Side-chain changes in a nanobody against the transcription regulator ArsR

A tyrosine on one helix of the target, the transcription regulator ArsR from Thermotogota, stood out in this site: four residues from two loops of the starting nanobody gathered around it. Nearby ran a helical stretch rich in acidic side chains. All structures and binding outcomes described here were computed, and none was measured in an experiment.

Target sequence: MIIIKENIKEHDYYVDIAEFFSAFADPTRLKILHVLLDGEKCVQKISTLLELNQSTCSHQLKLLKQYKLVKARREGKFIRYSLDDEHIEKIIKIGDEHVKGDD

Starting nanobody: QVQLQESGGGLVQAGGSLRLSCAASGFTVYYYRMGWYRQAPGKEREFVAAIYPLGNTEYADSVKGRFTISRDNAKNTVYLQMNSLKPEDTAVYYCAARKIFDRSYSYYWGQGTQVTVSS

Residues are numbered sequentially along each chain, not by an antibody scheme. Each variant was made from the incumbent, the best design so far, and compared with it.

1. For isoleucine 100 to valine in the binder's CDR3, the predicted binding verdict was steady. The shorter side chain still lay against target Tyr67 but no longer reached target Gln66, suggesting that this contact was dispensable.

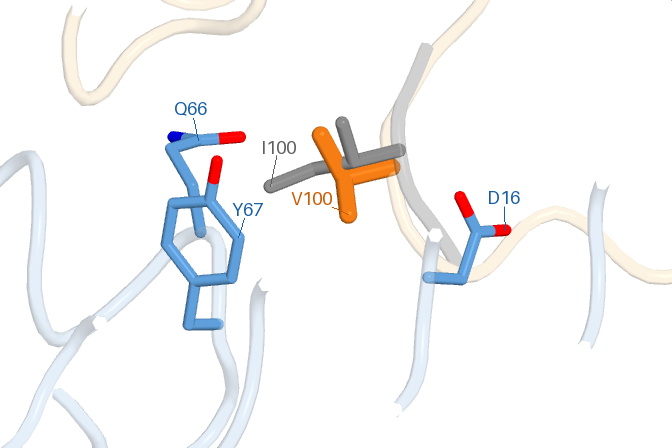
Isoleucine 100 to valine near target Asp16, Gln66 and Tyr67, with the old side chain gray, the new one orange and target residues blue. In every panel, a dashed line is a polar contact in that particular model; only those that persist from model to model count as bonds in the text.

2. Under tyrosine 105 to asparagine in CDR3, predicted affinity did not move. The ring had rested on target Lys9, Asp12 and Tyr13, whereas asparagine only grazed Glu6 and Asn7. The binder shifted and found new contacts near the target's N-terminus, which may have compensated.

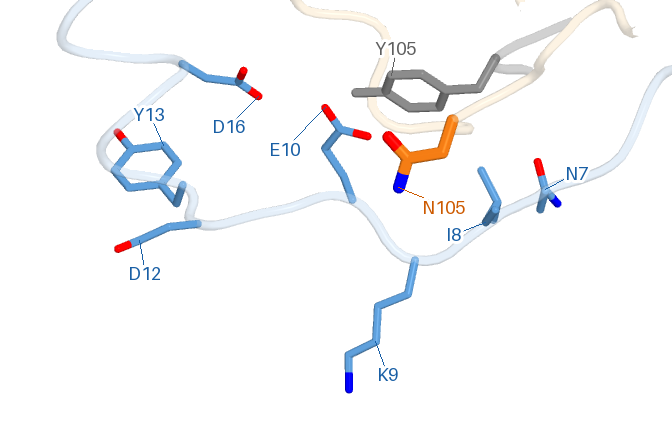
Tyrosine 105 to asparagine, with target Asn7, Lys9, Asp12 and Tyr13.

3. The CDR2 variant tyrosine 52 to asparagine gave parity in predicted affinity. The position kept target Glu19 and lost target Val15. Binder Arg33 took up Val15 and formed a salt bridge with Glu19, perhaps offsetting the loss.

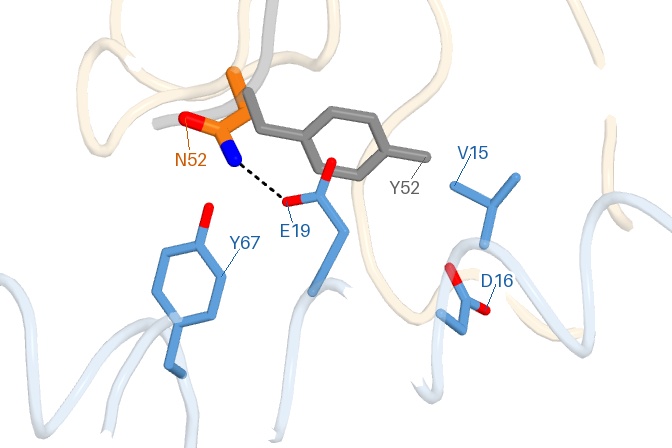
Tyrosine 52 to asparagine, beside target Val15, Asp16 and Glu19.

4. With arginine 98 to tyrosine in CDR3, modelled binding appeared unaffected. Salt bridges to target Asp12 and Asp16 gave way to packing against target His11. The binder settled differently, so new contacts may have masked the cost of removing the charge.

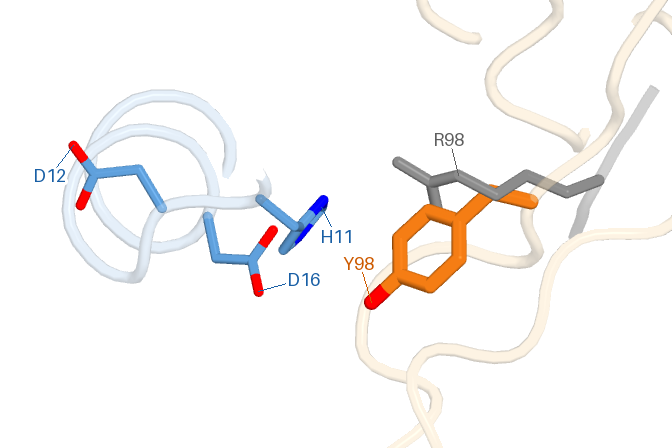
Arginine 98 to tyrosine, with target His11, Asp12 and Asp16.

5. For tyrosine 31 to threonine in CDR1, the computed verdict was no change. Tyrosine had hydrogen-bonded to target His59 and covered Lys62, Leu63 and Gln66; threonine, in a shifted pose, kept only Gln66. The contacts did not explain this tolerance. The starting design remained the incumbent.

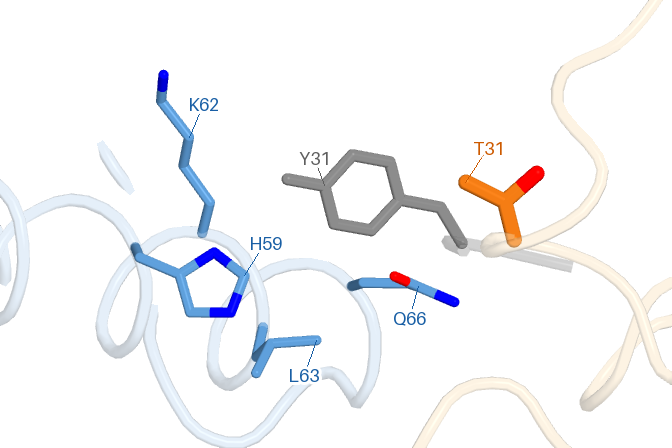
Tyrosine 31 to threonine, facing target His59, Lys62, Leu63 and Gln66.

6. Under phenylalanine 101 to glycine in CDR3, predicted affinity moved downward. The ring had sat among target Asp16, Phe20, Tyr67 and Lys68. The variant could not be placed reliably, so its contacts were unknown, but glycine plausibly emptied this pocket and loosened the loop.

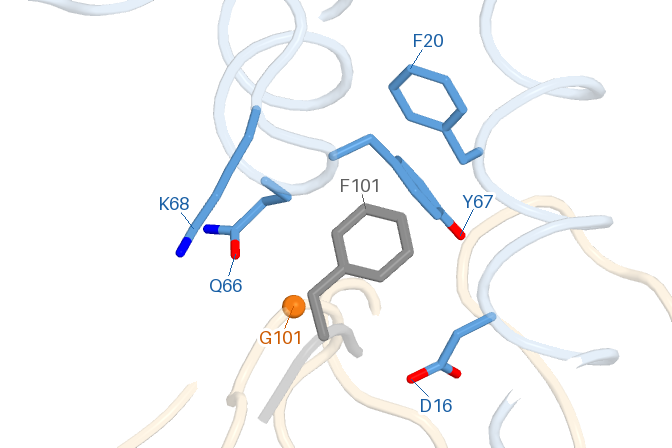
Phenylalanine 101 to glycine, among target Asp16, Phe20, Tyr67 and Lys68.

7. The CDR1 variant tyrosine 30 to glutamate gave a gain in predicted affinity. Tyrosine had simply leaned on target His59, while glutamate kept that contact and added a hydrogen bond. A carboxylate is a good acceptor for a histidine NH, which probably accounted for the gain. This variant became the incumbent.

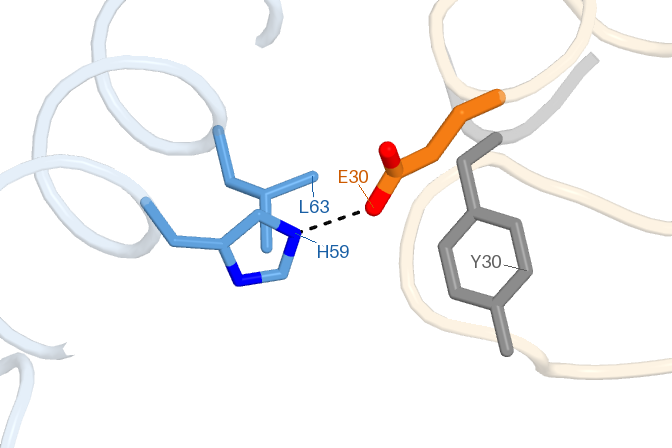
Tyrosine 30 to glutamate, with target His59 and Leu63.

8. With glutamate 58 to tyrosine in CDR2, modelled binding appeared enhanced. In the incumbent, the glutamate only brushed target Val15. Tyrosine packed against it and hydrogen-bonded to target Glu19, while binder Tyr37 and Tyr105 gained hydrogen bonds to target Asp12 and Asp16, respectively. A neutral ring with a donor group likely suited this acidic helix better than another negative charge. The mutation was carried forward.

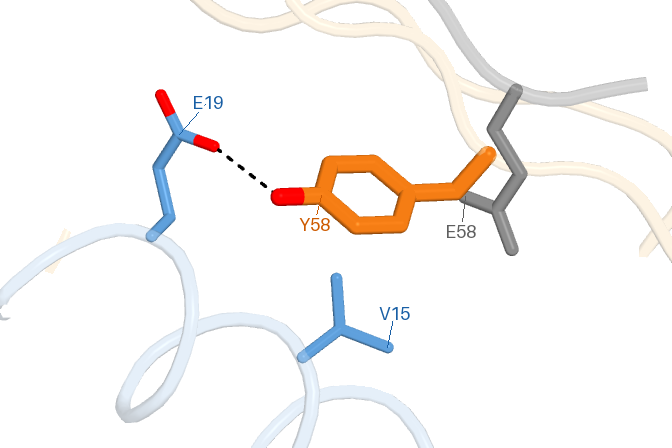
Glutamate 58 to tyrosine, beside target Val15 and Glu19.

9. For asparagine 56 to arginine in CDR2, predicted binding held steady. Asparagine already hydrogen-bonded to target Glu19 and Ser22. Arginine engaged the same pair, now with a salt bridge to Glu19, apparently an even trade. It was not kept.

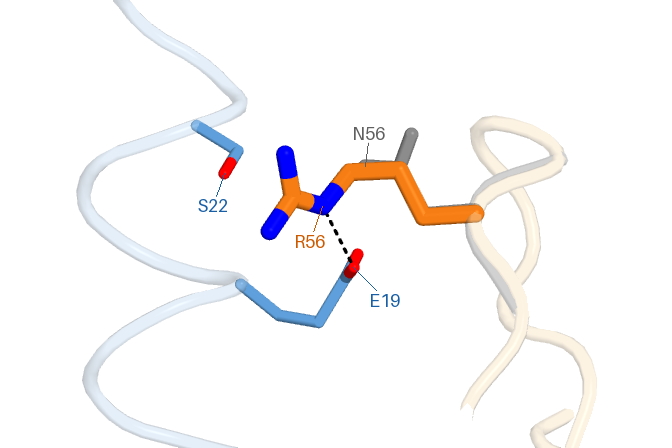
Asparagine 56 to arginine, with target Glu19 and Ser22.

10. Under arginine 33 to tyrosine in CDR1, computed affinity stayed level. A salt bridge to target Asp12 became a glancing contact. Binder Arg98 also paired with that aspartate, which may have made the bridge redundant. The incumbent stood.

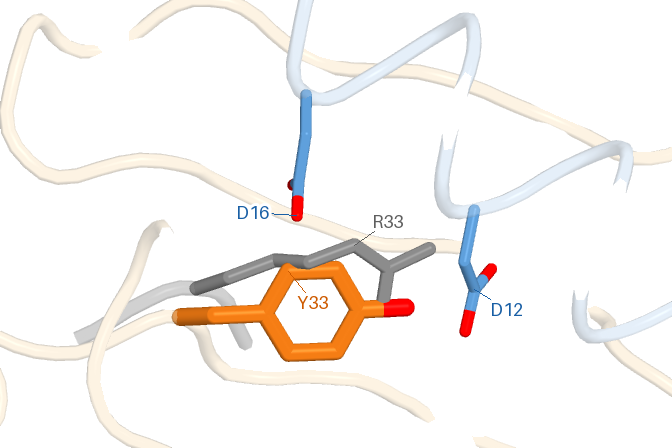
Arginine 33 to tyrosine, near target Asp12 and Asp16.

11. The CDR2 variant proline 53 to aspartate gave a loss of predicted affinity. Both residues touched target Tyr67, but binder Glu30 lost its hydrogen bond to target His59, and binder Arg98 its salt bridge to target Asp12. Proline may have held the loop in a useful shape, and a carboxylate is generally a poor partner for an aromatic face.

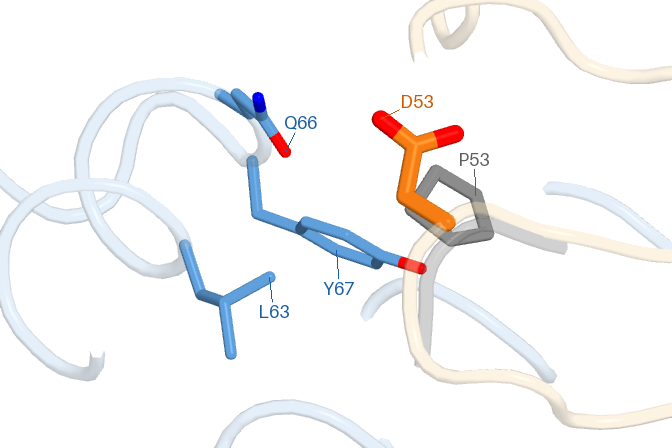
Proline 53 to aspartate, with target Leu63, Gln66 and Tyr67.

12. With tyrosine 52 to isoleucine, modelled binding appeared greatly diminished. By now this tyrosine lay across target Val15, Asp16 and Glu19 and hydrogen-bonded to Asp16. Isoleucine reached only Glu19, which binder Asn56 released. The Asp16 bond had been absent when asparagine was tolerated in variant 3, so the position may have grown more demanding as the interface changed.

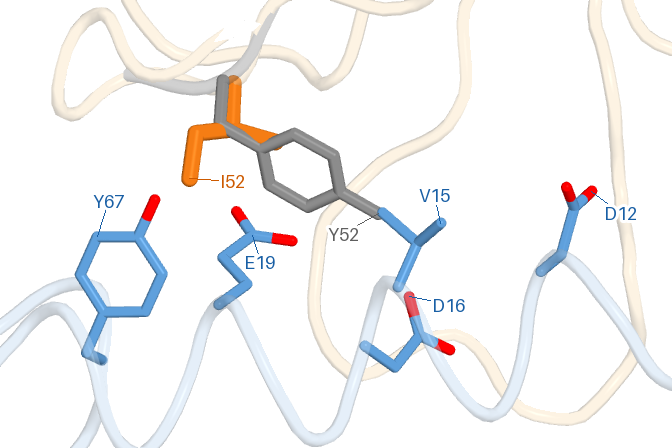
Tyrosine 52 to isoleucine, facing target Val15, Asp16 and Glu19.

13. For phenylalanine 101 to leucine, the predicted binding verdict was an improvement. Leucine touched the same target residues, Asp16, Phe20, Tyr67 and Lys68, and kept a backbone hydrogen bond to Lys68. The contacts alone did not explain the gain; given the glycine result, the pocket perhaps needed filling but fitted a branched chain better than a ring. This variant became the incumbent.

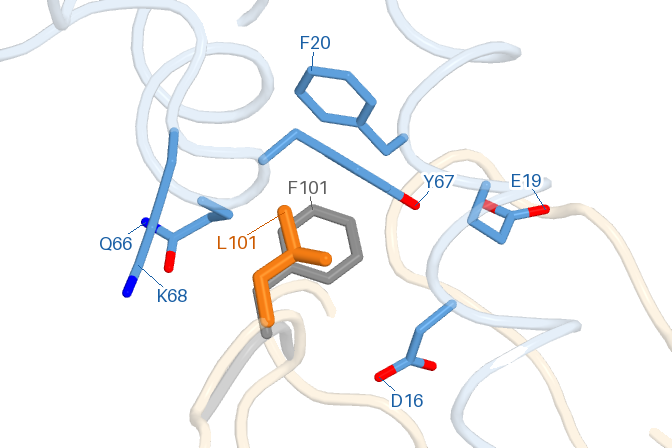
Phenylalanine 101 to leucine, among target Asp16, Phe20, Tyr67 and Lys68.

14. Under tyrosine 52 to arginine, predicted affinity fell steeply. Arginine replaced the hydrogen bond to target Asp16 with salt bridges to Asp16 and Glu19. However, binder Arg98 lost its own bridge to Asp16, and binder Leu101 came away from target Phe20. Matching the target's charge seemingly could not repay the disturbance to neighbouring contacts.

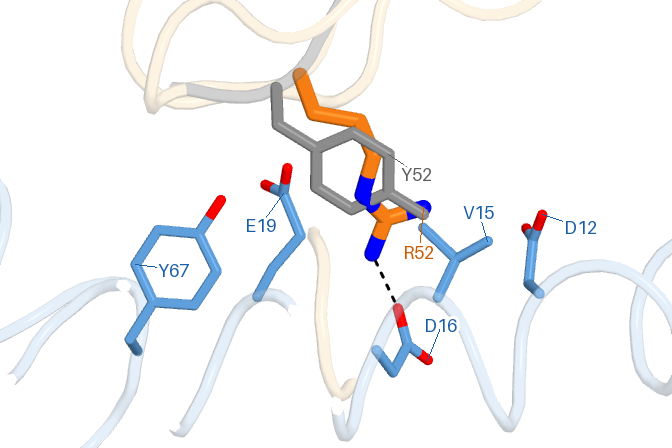
Tyrosine 52 to arginine, with target Val15, Asp16 and Glu19.

15. The CDR3 variant arginine 103 to glutamate gave parity in predicted affinity. Arginine had only skimmed target Lys9, and glutamate found no lasting partner. The position was probably too peripheral for a charge reversal to matter, and arginine stayed.

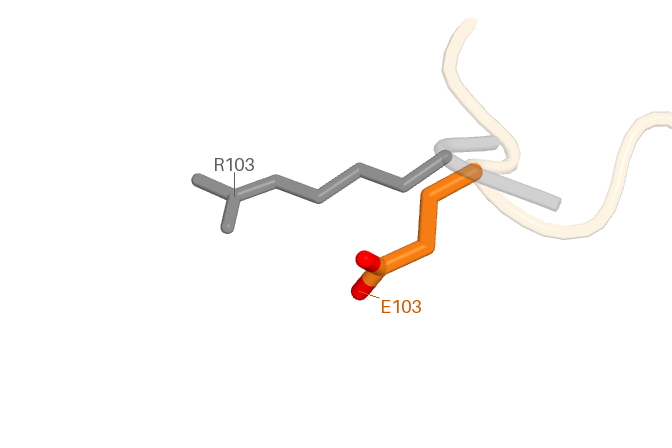
Arginine 103 to glutamate, with no target residue near enough to be drawn.

16. With tyrosine 52 to phenylalanine, modelled binding appeared diminished. The ring still met target Val15 and Glu19, but contact with Asp16 went with the hydroxyl, and binder Arg98 parted from target Asp12. The loss was milder than with isoleucine or arginine, suggesting that ring and hydroxyl both contributed.

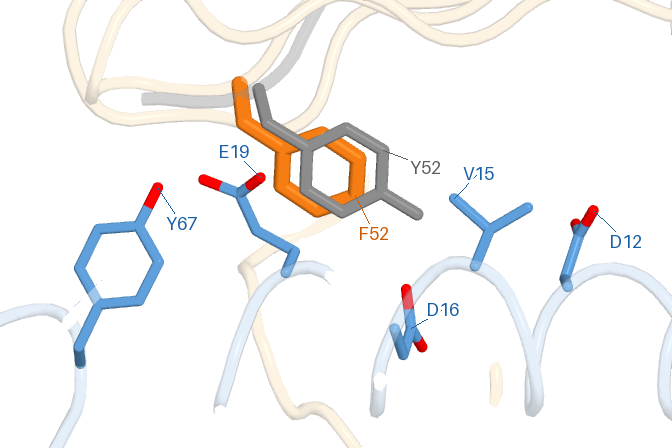
Tyrosine 52 to phenylalanine, near target Asp12, Val15, Asp16 and Glu19.

17. For tyrosine 31 to glycine, the computed verdict was weaker binding. Packing against target Lys62, Leu63 and Gln66 vanished, leaving a backbone hydrogen bond to Gln66. Since threonine had been tolerated in the starting design, the position seemed to need some side chain, though not necessarily a ring.

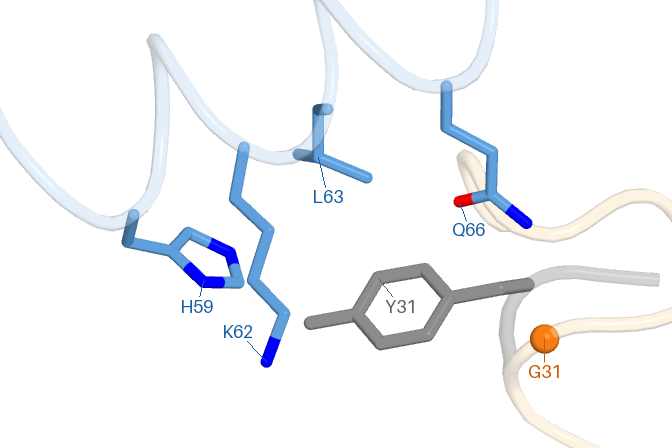
Tyrosine 31 to glycine, facing target Lys62, Leu63 and Gln66.

18. Under tyrosine 31 to phenylalanine, predicted affinity did not move. Phenylalanine covered target Lys62, Leu63 and Gln66 as tyrosine had, so this hydroxyl, unlike that of binder Tyr52, appeared dispensable. The incumbent was retained.

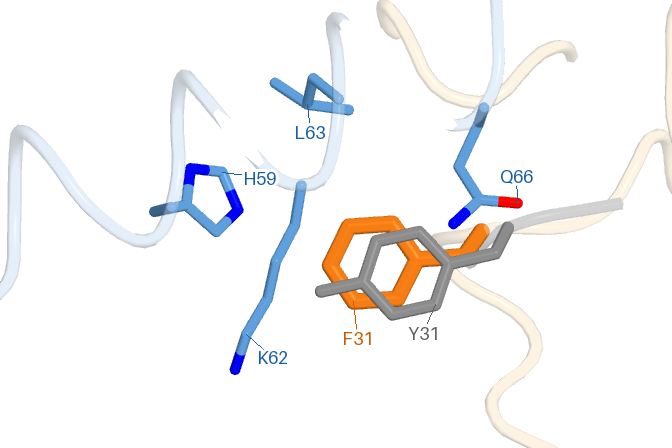
Tyrosine 31 to phenylalanine, beside target Lys62, Leu63 and Gln66.

The best design was variant 13, which combined tyrosine 30 to glutamate, glutamate 58 to tyrosine and phenylalanine 101 to leucine. Its predicted binding was far better than that of the start, and its interface was modelled with confidence.

Final nanobody: QVQLQESGGGLVQAGGSLRLSCAASGFTVEYYRMGWYRQAPGKEREFVAAIYPLGNTYYADSVKGRFTISRDNAKNTVYLQMNSLKPEDTAVYYCAARKILDRSYSYYWGQGTQVTVSS

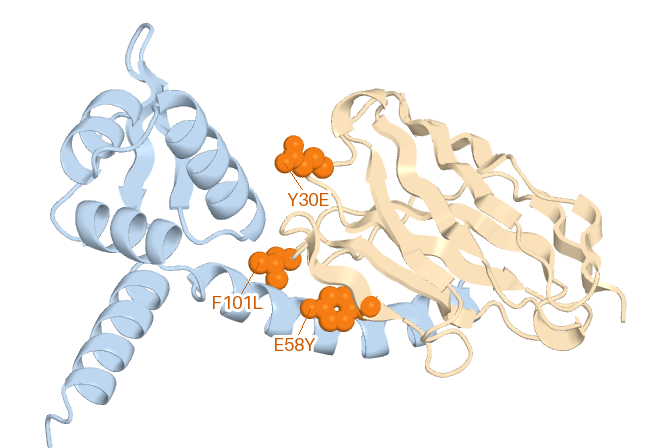
The whole final complex, with the target pale blue, the binder pale orange and the side chains that differ from the start as orange spheres.

The predictions favored nonpolar binder residues around target Tyr67: proline at 53, and leucine at 101 reaching to target Phe20. Along the acidic helix they favored tyrosines at binder positions 52 and 58, each packing against target Val15 and hydrogen-bonding to a carboxylate. Near target His59 and Gln66, they favored glutamate at binder position 30 and a side chain able to pack at 31. Binder positions 33, 56, 98, 100, 103 and 105 each tolerated the one mutation tried. The choices to avoid were glycine at 31 or 101, aspartate at 53, glutamate at 58, and replacing Tyr52 once it was bonded to target Asp16, even with a residue of complementary charge.